# Side-chain changes in a minibinder against a fungal membrane protein

Our target is an integral membrane protein from the Aspergillaceae, or possibly one domain of it: MASGLFTDYRKPLLLTPLLTSTGTLMYAGCEALFYSAFTHSPIRAESNALLPRWFQRVFDRNIYLLVGLNMVTISTATAVLTLPNVSEVIVSKGSRKLFLSGLIGTCAHFVFAPTMLGIIENITSDRFGNCTEHMKHWLRVHYIRFIVADVPAWLAYIGGVLTTFAL

Our starting minibinder has 72 residues: LMKAFLDYFRGMVDSLERKYYRARYDYHHYHHDDRYARYVRVLYSHWKKMEKLYDMMEMFFHSFFGALGLDP

All the structures and outcomes we discuss come from computation, and none has been checked at the bench.

Let's look at the site, which is mostly helical. The binder's first helix lies along target residues such as Ile74, Phe110 and Pro114. Its second runs from a polar patch around target Glu121 and Arg127, past Asp60 and Tyr64, to a largely nonpolar stretch from Val67 to Leu83. We compare each variant with the parent sequence, meaning the best design so far, and carry changes forward only when they improve on it.

## L16H/H46N

With L16H/H46N, predicted binding improves. In the binder's first helix, Leu16 only grazes target Glu121, whereas His16 hydrogen-bonds to it and rests against target Leu117. In the second helix, Asn46 gives up the wider contacts of His46, including hydrogen bonds to target Gln56 and Thr124, and also bonds to Glu121. Giving that carboxylate polar partners plausibly helps, though we cannot divide the credit. Both changes enter the parent sequence.

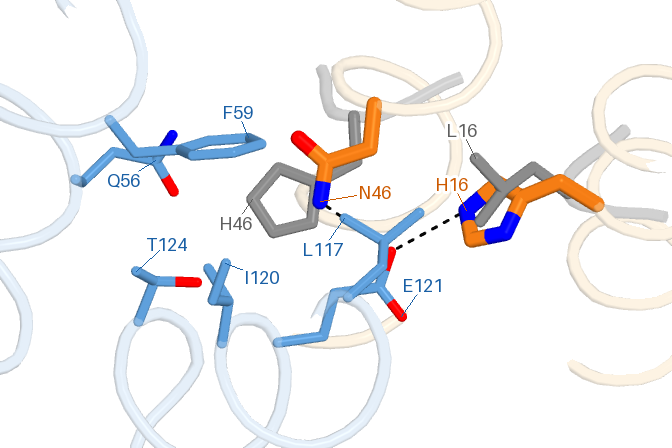
L16H and H46N near target Leu117, Glu121 and Thr124, with old side chains gray, new ones orange and target residues blue. These views use one predicted model apiece and draw its polar contacts as dashes; the description keeps to bonds found in a majority of the models.

## M2L/M57E

The binder is altered by M2L/M57E, and its predicted grip stays about as it was. Binder Met2 lies against target Ile74 and Thr78, while Leu2 just brushes Ile74. Binder Glu57 keeps methionine's contacts with target Val67 and Met71, perhaps because its methylene groups can cover nonpolar surface despite the charged tip. We keep neither change.

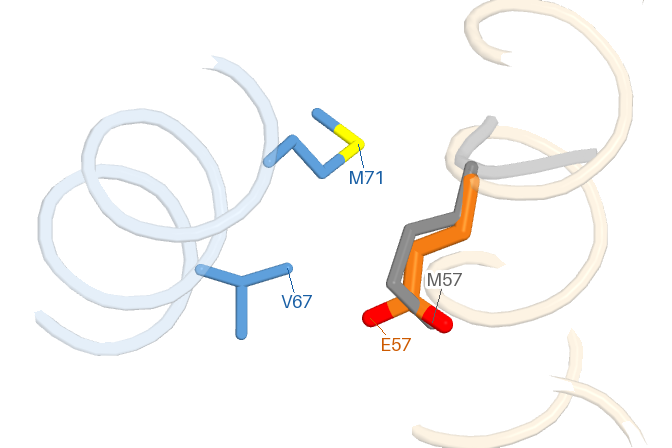
M57E beside target Val67 and Met71.

## Y39F/F65H

The predicted outcome of Y39F/F65H is a complex of much the same stability. Without its hydroxyl, binder residue 39 loses a hydrogen bond to target Arg127 but still sits against it. Near the far end of the same helix, binder His65 trades contact with target Ala79 for a hydrogen bond to the backbone of Ser75. The changes could each be harmless, or they could cancel.

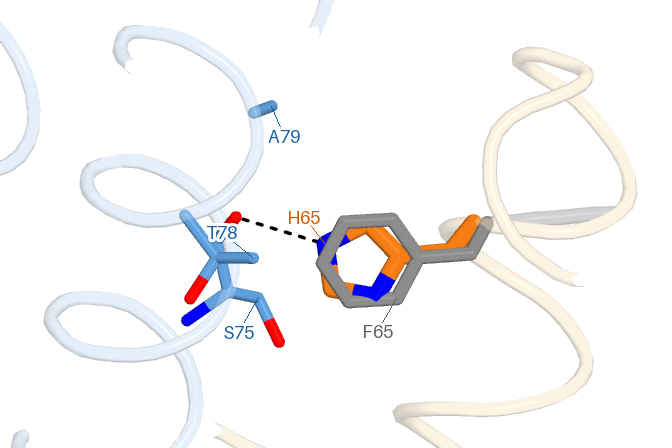
F65H with target Ser75, Thr78 and Ala79.

## V42S/K49R

As for V42S/K49R, predicted binding suffers badly. Binder Val42 fits against target Glu121 and Ser125; serine loses the Glu121 contact, although it hydrogen-bonds to target Thr124. Binder Arg49 preserves lysine's salt bridge to target Asp60 and adds contact with Ile63. We might suspect the loss of valine's packing, but neither change is tried alone.

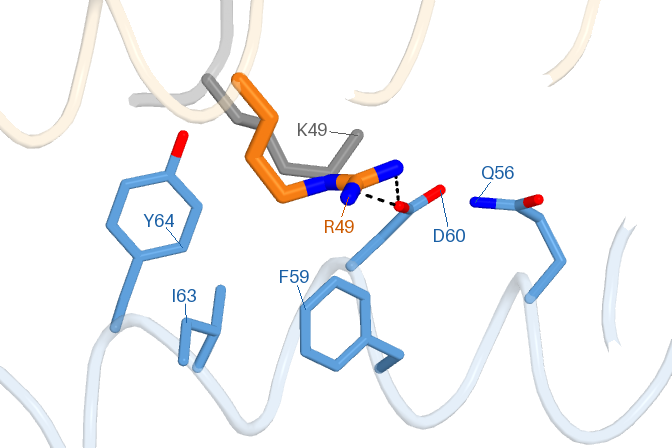
K49R among target Phe59, Asp60, Ile63 and Tyr64.

## M2A

The binder is altered by M2A, and its modelled grip tightens. Alanine, at the start of the first helix, still touches target Thr78 but no longer reaches Ile74, which now meets binder Phe61. Elsewhere, binder Arg35 gains contact with target Asp126, and binder Lys49 with target Tyr64. A small, helix-friendly residue may let both helices settle more closely. M2A joins L16H/H46N in the parent sequence.

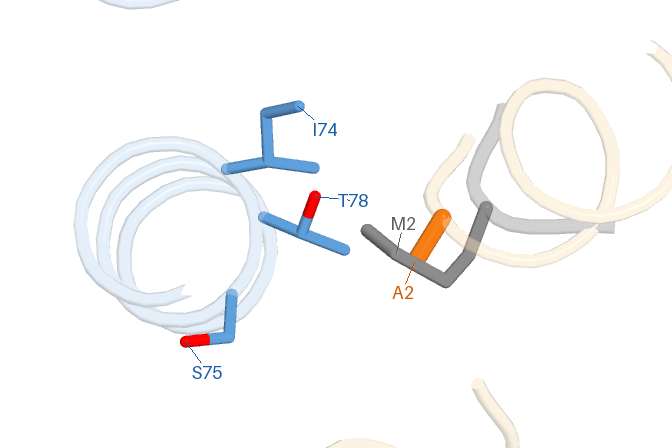
M2A near target Ile74, Ser75 and Thr78.

## F64S

The computed effect of F64S is to destabilize the complex. Binder Phe64, late in the second helix, spreads its ring over target Ser75, Thr76 and Ala79. Serine makes no lasting contact, and neighboring binder Phe65 also loses Ala79. These small target side chains seem to leave room that a bulky partner fills.

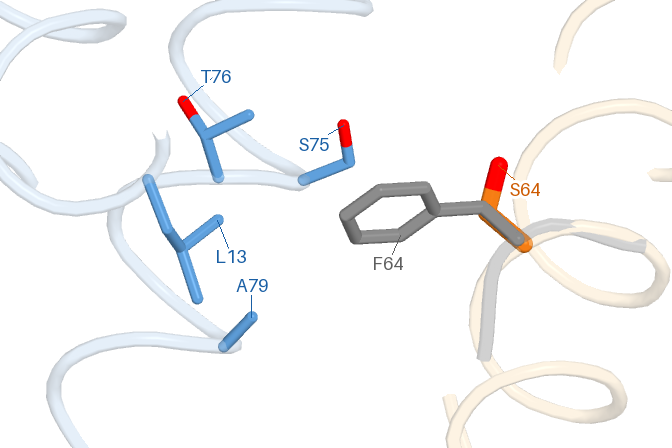
F64S with target Leu13, Ser75, Thr76 and Ala79.

## Y8W/K49L

With Y8W/K49L, predicted binding is essentially unaffected. Binder Trp8 lacks tyrosine's hydrogen bond to the backbone of target Phe110, but its larger ring covers both Phe110 and Val111. Binder Leu49 gives up the salt bridge to target Asp60 while staying against Phe59, Ile63 and Tyr64. Nonpolar contact may make up for the lost polar bonds.

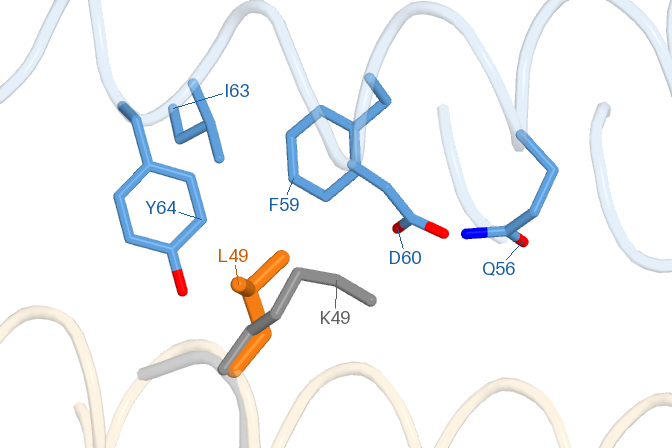
K49L, from Y8W/K49L, beside target Phe59, Asp60, Ile63 and Tyr64.

## K49L

The binder is altered by K49L alone, and its expected grip is about the same. Again the bridge to target Asp60 goes, the packing on Phe59, Ile63 and Tyr64 stays, and binder Met56 picks up target Val67. This suggests that much of lysine's contribution comes from its hydrocarbon stem, which leucine can imitate.

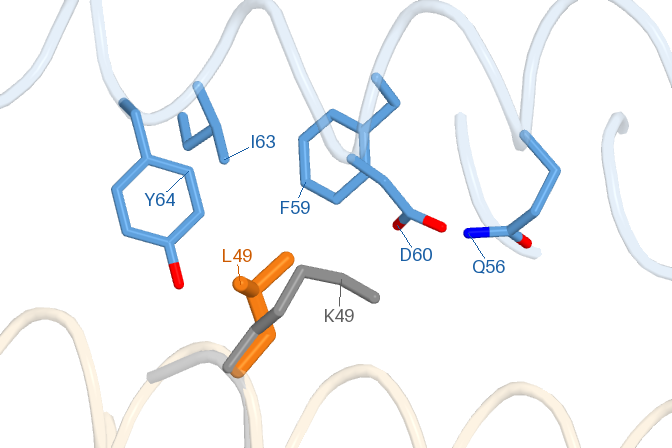
K49L with target Phe59, Asp60, Ile63 and Tyr64.

## S45R/K49L

S45R/K49L leaves the modelled complex about as stable as before. Binder Ser45 has no steady partner, but arginine reaches target Gln56 and forms a salt bridge with Asp60, replacing the one lost at binder position 49. The charge pair moves by a helical turn with no evident benefit.

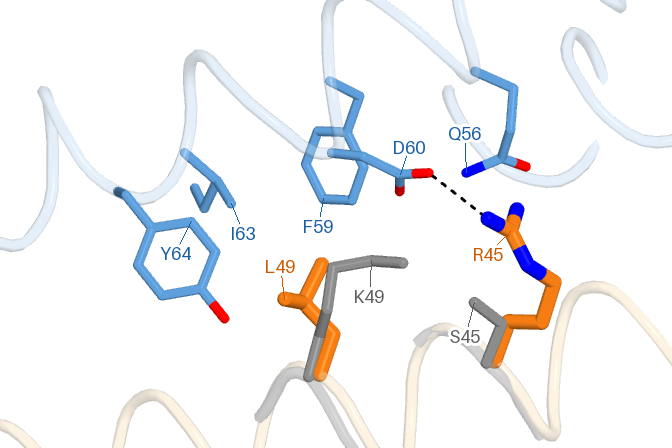
S45R and K49L near target Gln56, Asp60 and Tyr64.

## Y36W/F64D

In the case of Y36W/F64D, predicted binding suffers greatly. Binder Trp36 leans on target Arg127, which tyrosine hardly reaches, but binder Asp64 loses the ring's hold on target Ser75, Thr76 and Ala79. Given F64S, that loss probably contributes, and a carboxylate is costly to shield from water. We cannot exclude a cost from the tryptophan too.

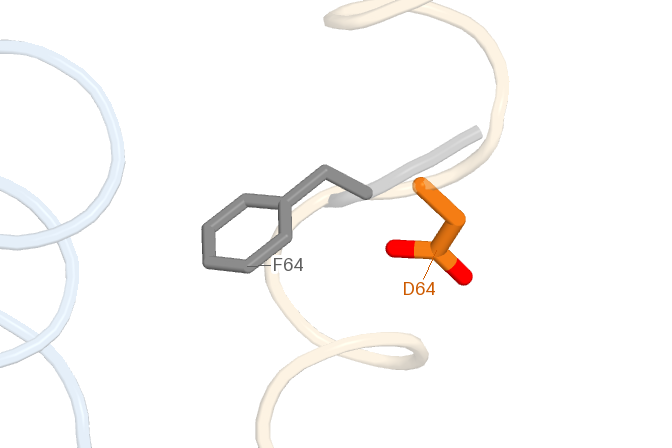
F64D, with the old binder laid onto the new pose and no target residue near enough to draw.

## S45R

The binder is altered by S45R alone, and its predicted grip holds roughly steady. Arg45 again makes a salt bridge to target Asp60 where serine has no stable contact, this time with binder Lys49 present. A surface charge pair competes with solvent and restricts a flexible side chain, which may be why it earns so little.

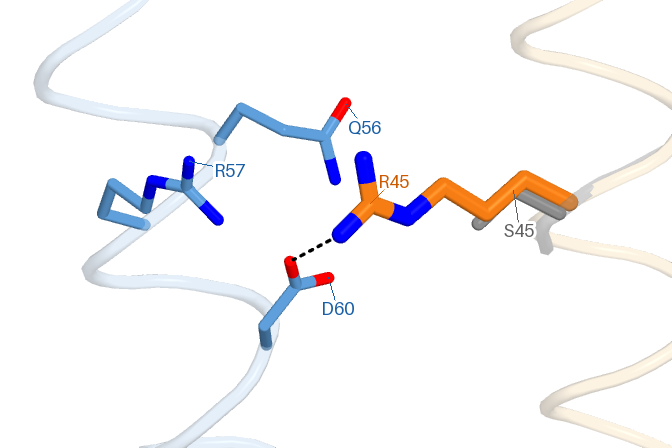
S45R beside target Gln56, Arg57 and Asp60.

## L53E

The predicted outcome of L53E is a less stable complex. Binder Leu53, midway along the second helix, nestles among target Ile63, Tyr64 and Val67. Glutamate loses Ile63, and the binder's Lys49 and Met57, a turn to either side, lose packing as well. This hydrophobic patch appears to suit a branched hydrocarbon better than a charge.

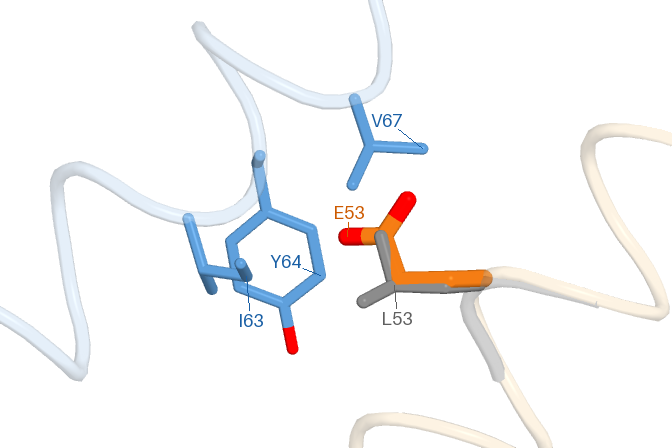
L53E among target Ile63, Tyr64 and Val67.

## Y21D/M56L

With Y21D/M56L, computed binding hardly moves. Binder position 21 has no persistent target contact as either tyrosine or aspartate. Binder Met56 rests on target Tyr64, while leucine only skims Tyr64 and Met71, so close packing here looks dispensable.

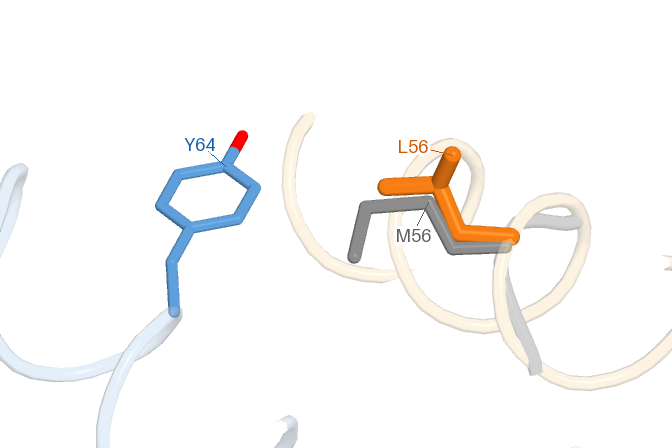
M56L next to target Tyr64.

## F5M

The binder is altered by F5M, and its predicted grip loosens sharply. In the first helix, Phe5 spans target Ile74, Cys107 and Phe110. Methionine loses Ile74, and distant contacts go too, including binder His16 with target Leu117. A rigid, flat ring may seat the helix in a way that a flexible chain cannot.

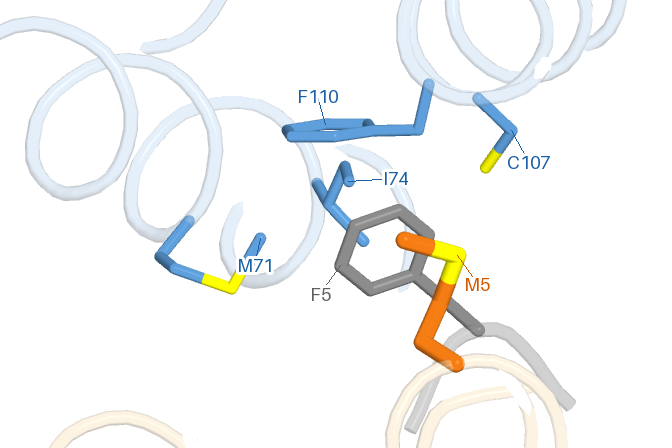
F5M with target Met71, Ile74, Cys107 and Phe110.

## F5Y

The modelled effect of F5Y is to destabilize the complex. Binder Tyr5 keeps a ring against target Ile74 and Phe110 but loses Cys107. The penalty is smaller than for methionine, suggesting that the ring matters and that an added hydroxyl fits poorly in these nonpolar surroundings.

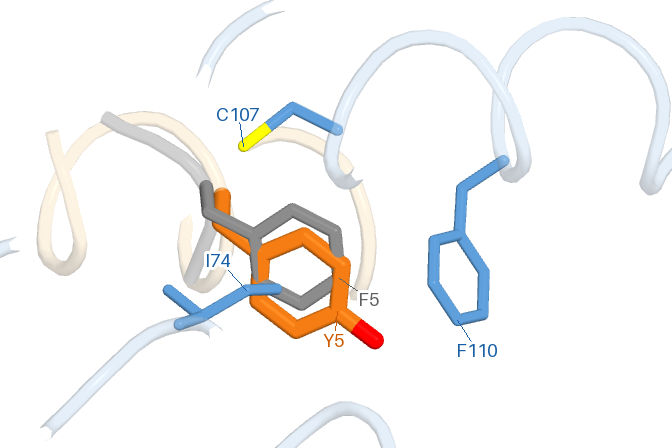
F5Y with target Ile74, Cys107 and Phe110.

## K52Y

As for K52Y, predicted binding is largely unaffected. Lysine and tyrosine both lie against target Tyr64 from this second-helix position. The ring finds no new partner, and the binder's Lys49 and Leu53 shed some packing without apparent cost.

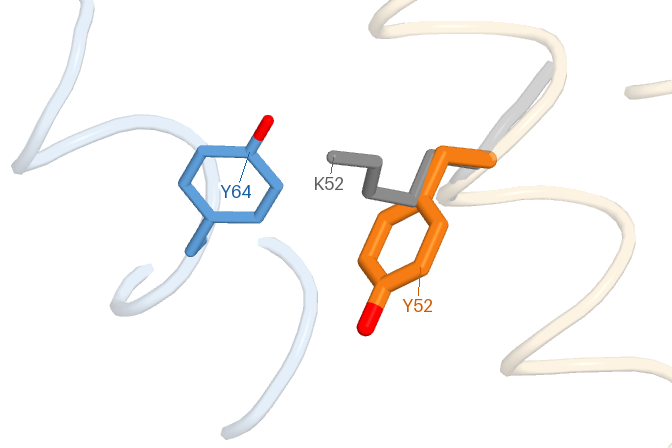
K52Y next to target Tyr64.

## A2L/M57L

The binder is altered by A2L/M57L, and its computed grip loosens. Binder Leu57 keeps methionine's contacts with target Val67 and Met71. Binder Leu2 makes only glancing contact with target Ile74 and Thr78, where alanine sits against Thr78, and binder Phe61 loses Ile74. Renewed bulk at position 2 may undo the benefit of M2A, though this pair does not isolate it.

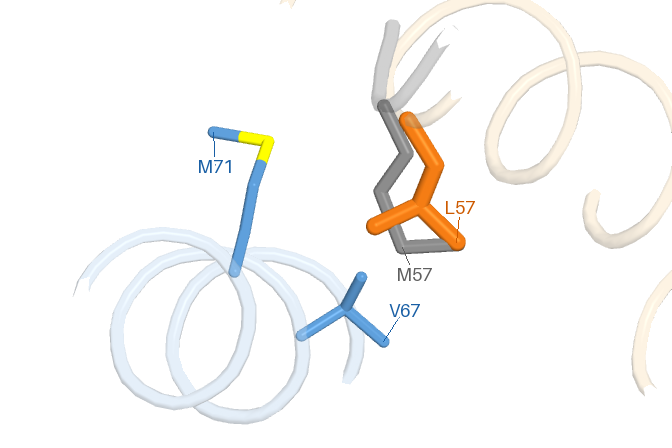
M57L beside target Val67 and Met71.

## Y39F

The predicted outcome of Y39F is a far less stable complex. Binder Phe39 still lies on target Ser125 and Arg127 but loses the hydrogen bond to Arg127, while binder Lys49 and Lys52 slip off target Tyr64. Remember, though, that Y39F/F65H loses the same bond with no net penalty. F65H may compensate there, or the earlier parent sequence with Met2 may be more forgiving; the contacts do not settle it.

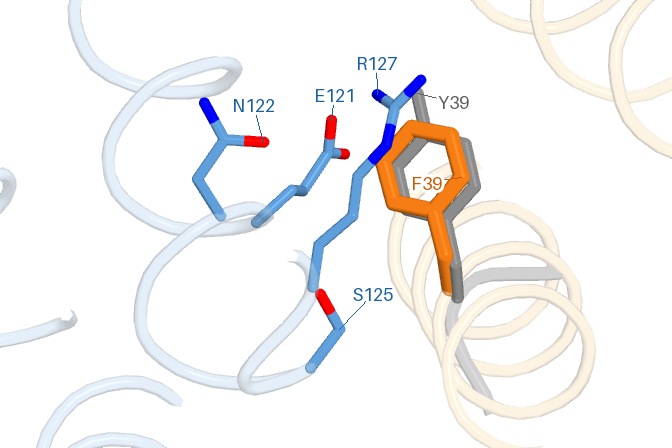
Y39F near target Glu121, Asn122, Ser125 and Arg127.

## What this target wants from a binder

The best design carries M2A/L16H/H46N. It is predicted to bind far better than the starting design, with a confidently modelled interface.

Here is its sequence: LAKAFLDYFRGMVDSHERKYYRARYDYHHYHHDDRYARYVRVLYSNWKKMEKLYDMMEMFFHSFFGALGLDP

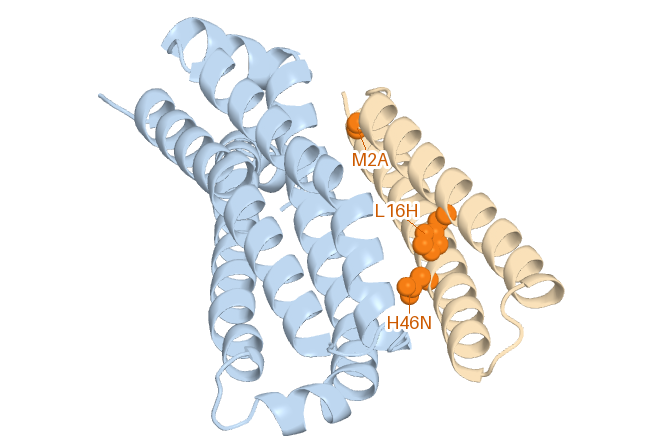
The whole final complex, with the target pale blue, the binder pale orange and the side chains changed by M2A/L16H/H46N as orange spheres.

Along the target's nonpolar face, the predictions favor phenylalanine at binder position 5, against target Ile74, Cys107 and Phe110. They also favor a hydrophobic residue like leucine at binder position 53, a large ring at 64 and a small side chain at 2.

At the polar end, they favor binder His16 and Asn46 together as hydrogen-bond partners for target Glu121. Binder Tyr39 is the safer choice opposite target Arg127, and binder Val42 is worth keeping, on the less direct evidence of a paired change.

Binder positions 45 and 52 tolerate the changes tried, as 49 tolerates leucine, and salt bridges to target Asp60 bring little predicted gain. What the predictions advise against is replacing the binder's Phe5, even with tyrosine, putting an acidic side chain at 53, or shrinking 64 to a small polar residue.